# A nanobody against a helix-turn-helix protein

The target, a DNA-binding helix-turn-helix protein from Erysipelotrichales, has this sequence: MESNKSTRIRPIPYDKEDKELLKEMGKKINRLRVEKNLTQNELANMAGVHKNFICIIENGVQNPSLLSLYHIIRVLDTSLYEFFGGIYGK

The starting binder, a 117-residue nanobody, has this sequence: QVQLQESGGGLVQPGGSLRLSCAASGSISGLNTMGWYRQAPGKQRELVAAINLNGVTFYADSVKGRFTISRDNAKNTVYLQMNSLKPEDTAVYYCTAFSQAANTLYWGQGTQVTVSS

The two are predicted to dock like this:
């Protein structure tokens, strides 16, 4: 009656474009934050995330959830449309 | 909660090598990016290297080409291979693991790395 194992989800390898997207997103978040004279800690507090989350996002290693990204960019006075307009190429 | 256990620190001569390991246990299903910070005496903690579930890596400029981060997702363990060690690498090294779902960064207790003649 009892299930022996949970379903395991294996991470899909990121391709070159996936990695570049994370790097470009991080660069843009860093630029916008610096333009607003915010520290990583200040941005994190305002966006409701941990300060080290900002650090690993800006360095292009963390894939943020959509909602986490949304909260961050709202603090940076931009929209999802404006934010991605210069990164994704569309 | 998540517990992180580091191992592999110690005393080594300049030019030597060490390999740090860090195993995560507890409520680990939400973990994504793992990494290593270090703190030298009198300095702030700095991110040394990080790696996400999908193999994307980051290295601080001061360690590029000398340190290699890797992970075994099945064991929830991250490794830091440290080669060509310099006295400037002397610090307490902290393993970290981030849970986006919990919005929490977990920290190990740290392992001392000392590089001296």
């Amino acid at each position: 009656m009892e299930s022996n194992k949970s379903t395991r989800i294996r991470p899909i390898p990121y391709d070159k474009e996936d990695k570049e997207l994370l790097k470009e997103m991080g660069k843009k978040i860093n630029r916008l934050r610096v333009e607003k004279n915010l520290t990583q800690n200040e941005l994190a507090n305002m966006a409701g995330v941990h300060k080290n989350f900002i650090c690993i996002i800006e360095n292009g290693v963390q894939n943020p959830s959509l909602l986490s990204l949304y909260h961050i960019i709202r603090v940076l006075d931009t929209s999802l449309y404006e934010f991605f307009g210069g990164i994704y190429g569309k | 909660q998540v517990q992180l256990q580091e191992s592999g620190g110690g005393l080594v001569q300049p030019g030597g090598s060490l390999r740090l390991s860090c195993a995560a246990s507890g409520s680990i299903s939400g973990l994504n990016t793992m990494g290593w910070y270090r703190q030298a005496p009198g300095k702030q903690r700095e991110l040394v290297a990080a790696i996400n579930l999908n193999g994307v890596t980051f290295y601080a400029d001061s360690v590029k080409g000398r340190f290699t981060i890797s992970r075994d997702n099945a064991k929830n363990t991250v490794y830091l291979q440290m080669n060509s060690l310099k006295p400037e690498d002397t610090a307490v090294y902290y393993c970290t693991a981030f849970s986006q779902a919990a919005n929490t960064l977990y920290w190990g207790q740290g392992t001392q790395v000392t590089v001296s003649s």

The site includes a target loop spanning Pro11 to Tyr14, the helical residues Lys19 and Lys23, and a stretch from Gly48 to Ser68. In that stretch, a helix carrying Asn52, Phe53, Cys55, Ile56 and Asn59 leads into a loop containing Val61 and Gln62. The binder meets this surface with its antigen-binding loops, CDR1 to CDR3, and part of its framework.

All structures here are computed rather than measured, so every effect on binding is a prediction. Residues are numbered sequentially along each chain, not by an antibody scheme. Each mutant is made from the best design so far and compared with it.

## 1. Binder positions 54 and 56

The model estimates that mutating asparagine 54 to methionine and valine 56 to phenylalanine, both in CDR2, diminishes binding. Originally, Asn54 hydrogen-bonds to the target's Tyr14 and Ile12 backbone, while Val56 rests against target Tyr14, Lys19 and Val61. The mutant cannot be placed reliably on the target. Lost hydrogen bonds or added bulk could be responsible.

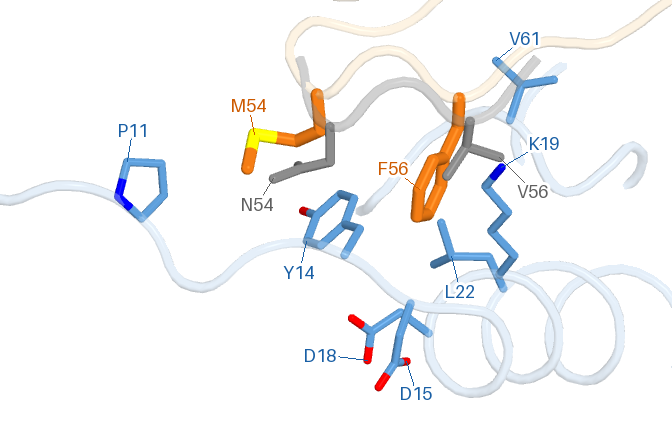
Asparagine 54 to methionine and valine 56 to phenylalanine near target Tyr14, Lys19 and Val61, with old side chains gray, new ones orange and target residues blue. The close-ups each come from a single predicted structure, whose polar contacts are dashed; the description keeps to bonds found in a majority of the models.

## 2. Binder position 28

For isoleucine 28 to threonine, the prediction is essentially unchanged binding. Neither side chain at this CDR1 position keeps a steady contact with the target, which probably explains the indifference, although the binder's Asn103 loses touch with target Val49. The mutation is not kept.

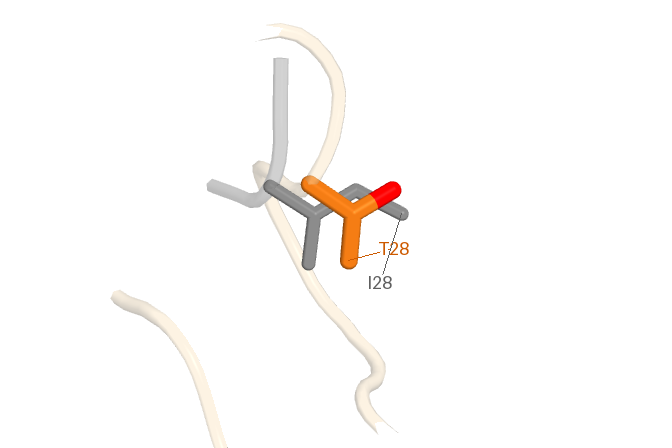
Isoleucine 28 to threonine, with no target residue close enough to draw.

## 3. Binder position 32

Predicted binding after mutating asparagine 32 to aspartate is better than that of the best design so far. In CDR1, the asparagine only grazes target Gln62, whereas the aspartate hydrogen-bonds to it. A carboxylate is a strong acceptor, well suited to a glutamine's amide hydrogens. The binder's Phe98 also reaches target His50, and its Gln100 bonds to the target's Asn63 backbone. Asp32 is carried forward.

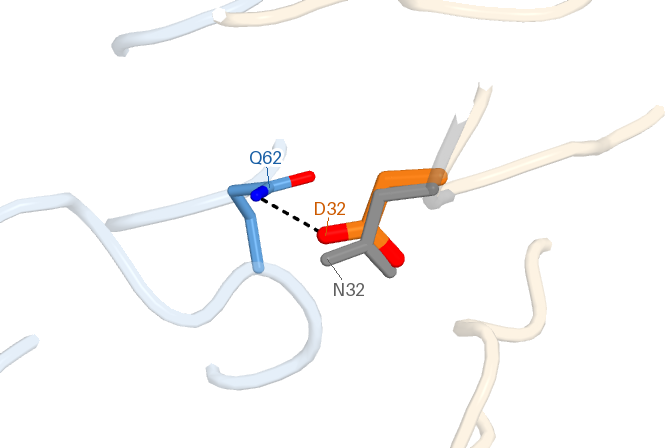
Asparagine 32 to aspartate beside target Gln62.

## 4. Binder position 52

With asparagine 52 mutated to methionine, modeled binding gets worse. This CDR2 asparagine hydrogen-bonds to the backbone of target Val61. Methionine spreads across target Tyr14, Leu22, Val61, Gln62 and Asn63 but cannot make that bond. Binder Asp32 and Asn54 also lose side-chain hydrogen bonds. Wider contact, even with a new bond from binder Thr33 to the Val61 backbone, apparently fails to repay these losses.

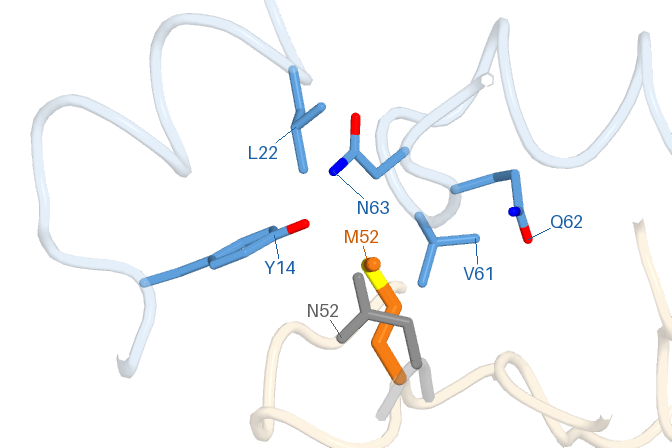
Asparagine 52 to methionine among target Tyr14, Leu22, Val61, Gln62 and Asn63.

## 5. Binder position 105

Mutating leucine 105 to methionine is predicted to benefit binding. The CDR3 leucine lies against the target's His50 and Asn52, and methionine retains only the Asn52 contact. Its flexible, unbranched chain may fit more comfortably, but the contacts do not explain the gain. Met105 is kept.

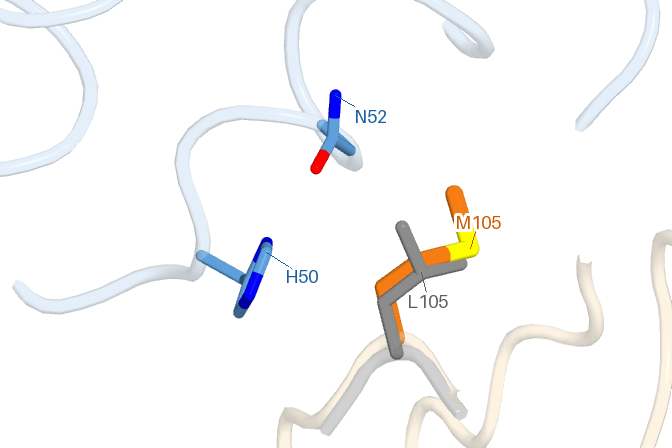
Leucine 105 to methionine near target His50 and Asn52.

## 6. Binder positions 50 and 103

Given alanine 50 to threonine and asparagine 103 to phenylalanine, the mutant is expected to fall far short of the best design so far in binding. Ala50 in CDR2 sits against target Val61, and Asn103 in CDR3 hydrogen-bonds to the target backbone at Gly48 and His50. No dependable bound arrangement emerges for the mutant. Phenylalanine cannot supply those bonds and threonine may crowd Val61, but the effects cannot be separated.

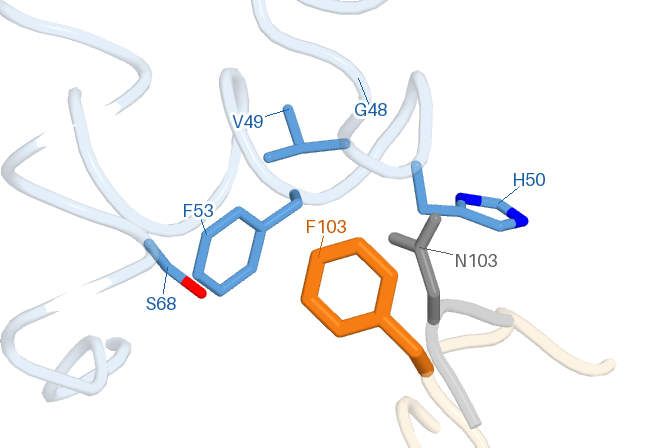
Asparagine 103 to phenylalanine near target Gly48, Val49, His50 and Phe53.

## 7. Binder position 50

By the model's estimate, alanine 50 to tyrosine weakens binding. Alanine touches only target Val61. The ring adds target Cys55 and Ile56, but the binder's Val56 loses its own contact with Val61. The space seems to suit a small residue, with a large one displacing its neighbors.

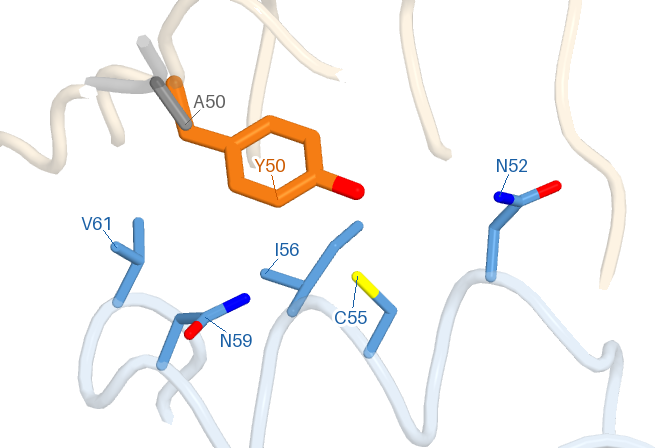
Alanine 50 to tyrosine beside target Cys55, Ile56 and Val61.

## 8. Binder position 54

The forecast for asparagine 54 to methionine, now on its own, is poorer binding. Methionine still leans on target Tyr14 but forfeits the hydrogen bonds to it and to the Ile12 backbone. Binder Leu53 and Val56 slip away from target Pro11 and Val61, respectively. The asparagine amide appears to fasten this side of CDR2.

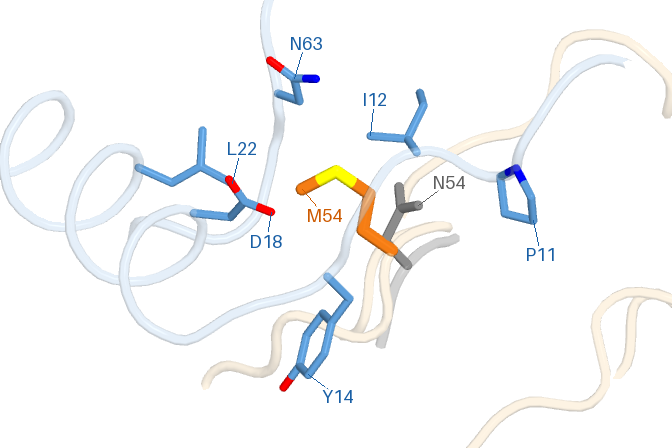
Asparagine 54 to methionine near target Pro11, Ile12 and Tyr14.

## 9. Binder position 103

Computed binding after mutating asparagine 103 to valine is worse than that of the best design so far. Valine touches target Phe53 but gives up the hydrogen bonds to the Gly48 and His50 backbone. Binder Gln100 loses target Phe53 and Pro64, while other contacts gather around target Gln62. The exposed backbone of this target loop probably needs a polar partner.

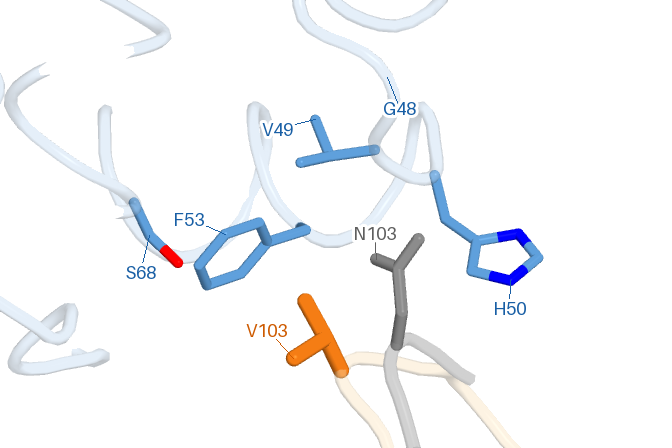
Asparagine 103 to valine near target Gly48, Val49, His50 and Phe53.

## 10. Binder position 33

When threonine 33 becomes serine, predicted binding gets much worse. This CDR1 threonine nestles against target Ile56 and Val61 while hydrogen-bonding to Gln62. Serine keeps the hydroxyl but lacks the methyl group, and the mutant's position on the target becomes uncertain. The methyl may both fill a hydrophobic niche and orient the hydroxyl.

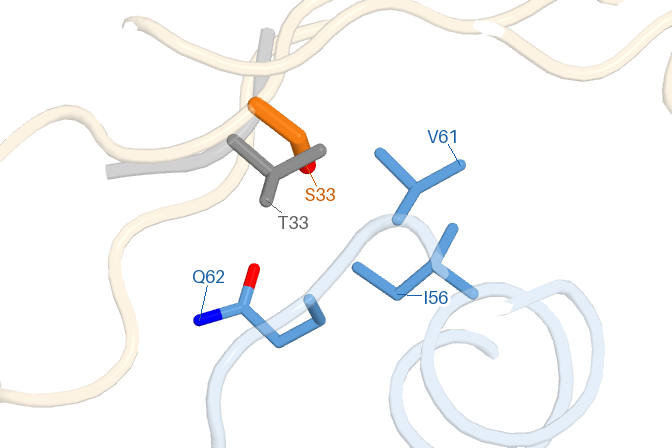
Threonine 33 to serine beside target Ile56, Val61 and Gln62.

## 11. Binder positions 58 and 98

Together, phenylalanine 58 to threonine and phenylalanine 98 to tyrosine are predicted to be about neutral for binding. In CDR2, Thr58 keeps the contact with target Asn59 and adds Val61. In CDR3, Tyr98 stays against target Phe53 and Ile56, exchanging His50 for Gln62. The preserved contacts suggest tolerance, although opposing effects could cancel. Neither mutation is kept.

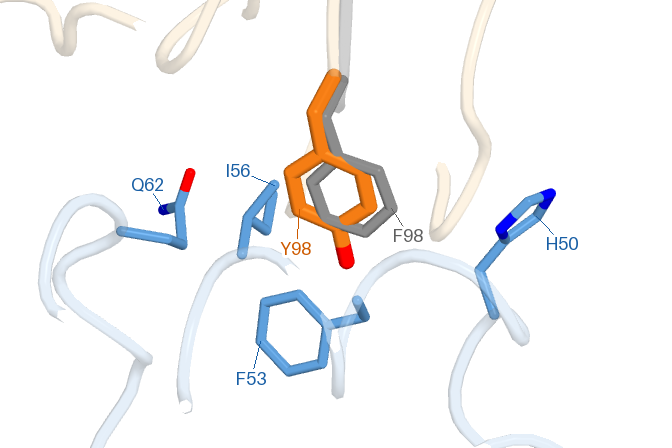
Phenylalanine 98 to tyrosine among target His50, Phe53, Ile56 and Gln62.

## 12. Binder position 33

With threonine 33 to valine, the mutant is expected to bind far less well than the best design so far. Valine has nearly threonine's shape and still touches target Ile56 and Val61, but it cannot hydrogen-bond to Gln62. Binder Asp32 loses its bond to Gln62 too, although binder Asn52 gains one. Taken with the serine mutant, this suggests that both the methyl and the hydroxyl matter.

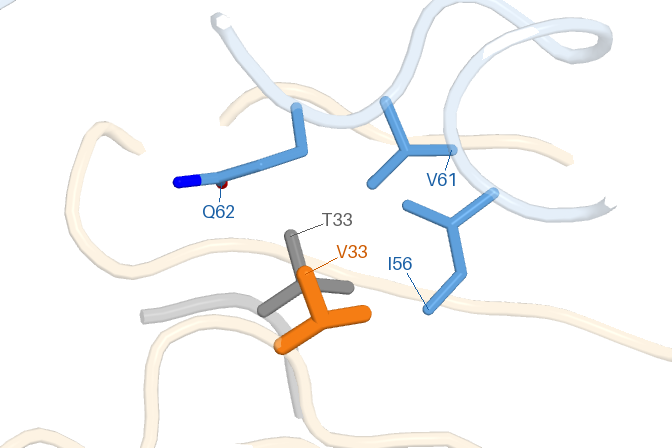
Threonine 33 to valine beside target Ile56, Val61 and Gln62.

## 13. Binder positions 100 and 103

The model indicates that glutamine 100 to arginine with asparagine 103 to aspartate reduces binding. In CDR3, Gln100 lies against target Phe53 and Pro64 and hydrogen-bonds to Ser65, Ser68 and the Asn63 backbone, while Asn103 holds the target's Gly48 to His50 loop. Neither replacement maintains contact with the target. Arginine may be too long, and aspartate cannot donate hydrogen bonds to backbone carbonyls, but neither is tested alone.

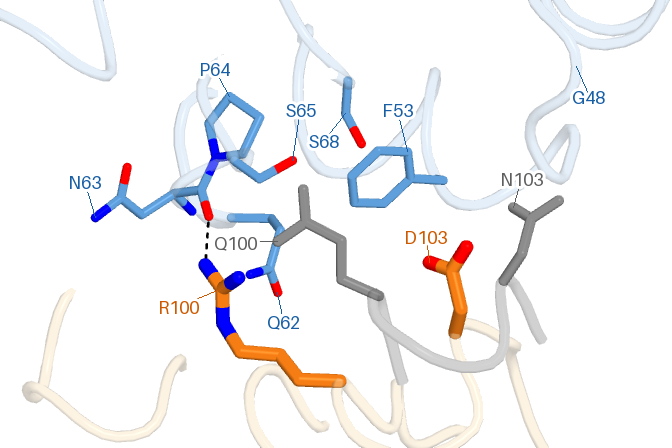
Glutamine 100 to arginine and asparagine 103 to aspartate near target Gly48, Phe53, Ser65 and Ser68.

## 14. Binder positions 32 and 54

For aspartate 32 to asparagine with asparagine 54 to glycine, the prediction is much poorer binding. Position 32 drops from a hydrogen bond with target Gln62 to a glancing contact. Gly54 makes a backbone-to-backbone bond with target Tyr14 but has no side chain to replace the asparagine's bonds to Tyr14 and Ile12. Binder Leu53 also leaves target Pro11. Both mutations plausibly contribute.

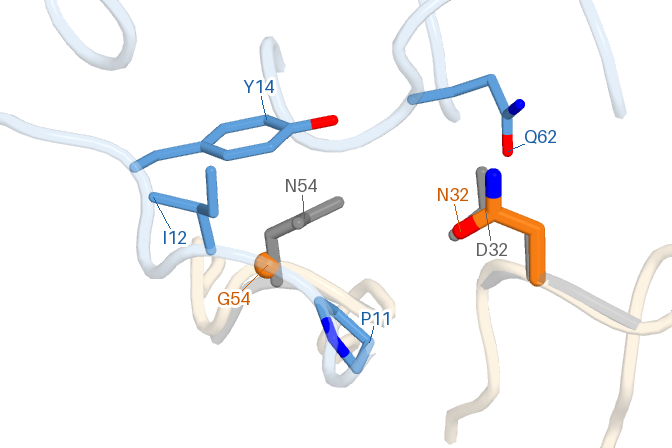
Aspartate 32 to asparagine and asparagine 54 to glycine near target Pro11, Ile12, Tyr14 and Gln62.

## 15. Binder positions 56 and 100

After valine 56 to alanine and glutamine 100 to glutamate, modeled binding exceeds that of the best design so far. Alanine only brushes target Tyr14, Lys19 and Val61, which valine contacts more fully. Glutamate loses the bond to the target's Asn63 backbone but retains the contacts with Phe53 and Pro64 and the bonds to Ser65 and Ser68. Binder Met105 gains target Ile56. A carboxylate may accept bonds from the serines more strongly, but neither mutation can be credited alone. Both are carried forward.

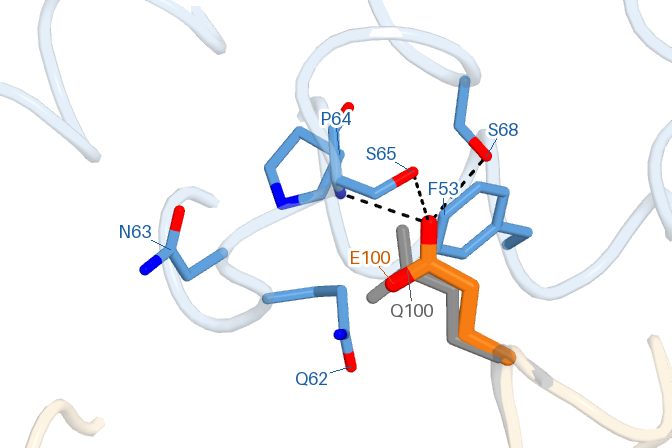
Glutamine 100 to glutamate near target Phe53, Pro64, Ser65 and Ser68.

## 16. Binder position 33

When threonine 33 to valine is tried in this newer design, computed binding gets worse. Valine again keeps the contacts with target Ile56 and Val61, while positions 32 and 33 both lose their hydrogen bonds to target Gln62. Binder Glu100 picks up a bond to Gln62, apparently without making up the deficit.

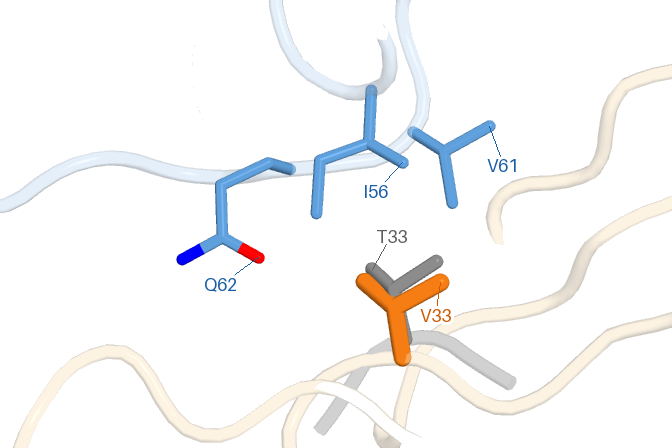
Threonine 33 to valine near target Ile56, Val61 and Gln62.

## 17. Binder positions 32 and 54

Aspartate 32 to asparagine combined with asparagine 54 to valine is predicted to be highly detrimental to binding. The bond from position 32 to target Gln62 disappears. Val54 merely skims target Pro13, Tyr14 and Lys19, with none of the asparagine's hydrogen bonds, and binder Leu53 loses target Pro11. As with the glycine mutant, weakening separate polar attachments together probably explains the large drop.

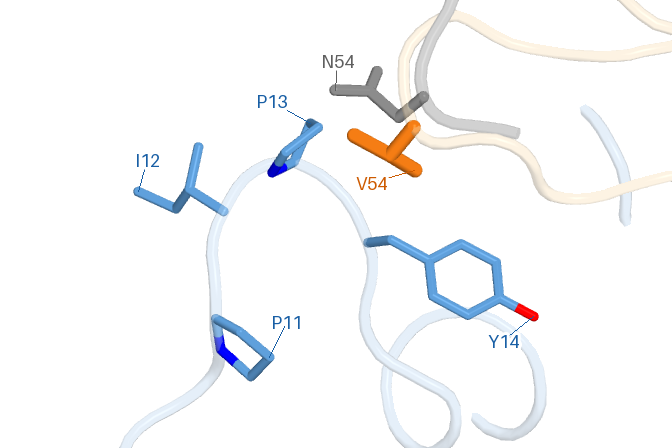
Asparagine 54 to valine beside target Pro11, Ile12, Pro13 and Tyr14.

## 18. Binder position 98

Given phenylalanine 98 to methionine, the mutant is expected roughly to equal the best design so far in binding. Methionine covers the same target His50, Phe53 and Ile56 and adds target Asn52, while binder Met105 loses Ile56. Hydrophobic bulk seems to matter more here than an aromatic ring. Phe98 stays.

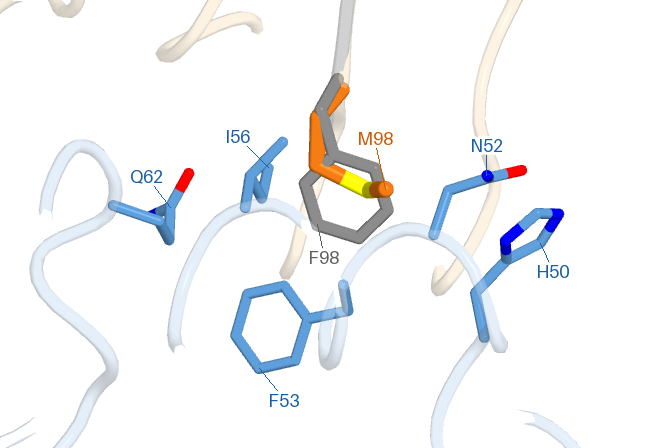
Phenylalanine 98 to methionine among target His50, Asn52, Phe53 and Ile56.

## The resulting design

The best design overall is mutant 15, which carries asparagine 32 to aspartate, valine 56 to alanine, glutamine 100 to glutamate and leucine 105 to methionine. Its interface is modeled with confidence, and it is predicted to bind far better than the starting nanobody.

Its sequence is: QVQLQESGGGLVQPGGSLRLSCAASGSISGLDTMGWYRQAPGKQRELVAAINLNGATFYADSVKGRFTISRDNAKNTVYLQMNSLKPEDTAVYYCTAFSEAANTMYWGQGTQVTVSS

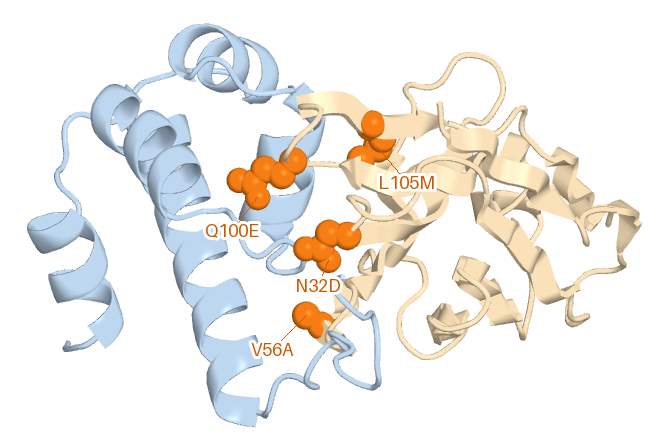
The whole final complex, with the target pale blue, the binder pale orange and side chains that differ from the start shown as orange spheres.

## What this target wants from a binder

The predictions favor compact polar side chains arranged around the target's hydrophobic Phe53, Ile56 and Val61. Target Gln62 is best served by Asp32 and Thr33, with the threonine also covering Ile56 and Val61. The binder's Asn52, Asn54 and Asn103 hold exposed target backbone at Val61, Ile12 and the Gly48 to His50 loop, respectively.

Glutamate at binder position 100, facing target Ser65 and Ser68, is favored together with alanine at 56. Position 105 prefers methionine to leucine, position 50 appears to need a small residue, and position 98 accepts phenylalanine or methionine.

The predictions argue against replacing the binder's Asn52, Asn54 or Asn103 with hydrophobic residues, removing either the methyl or the hydroxyl of Thr33, or pairing arginine at 100 with aspartate at 103. On this surface, touching more of the target is a poor substitute for well-placed hydrogen bonds.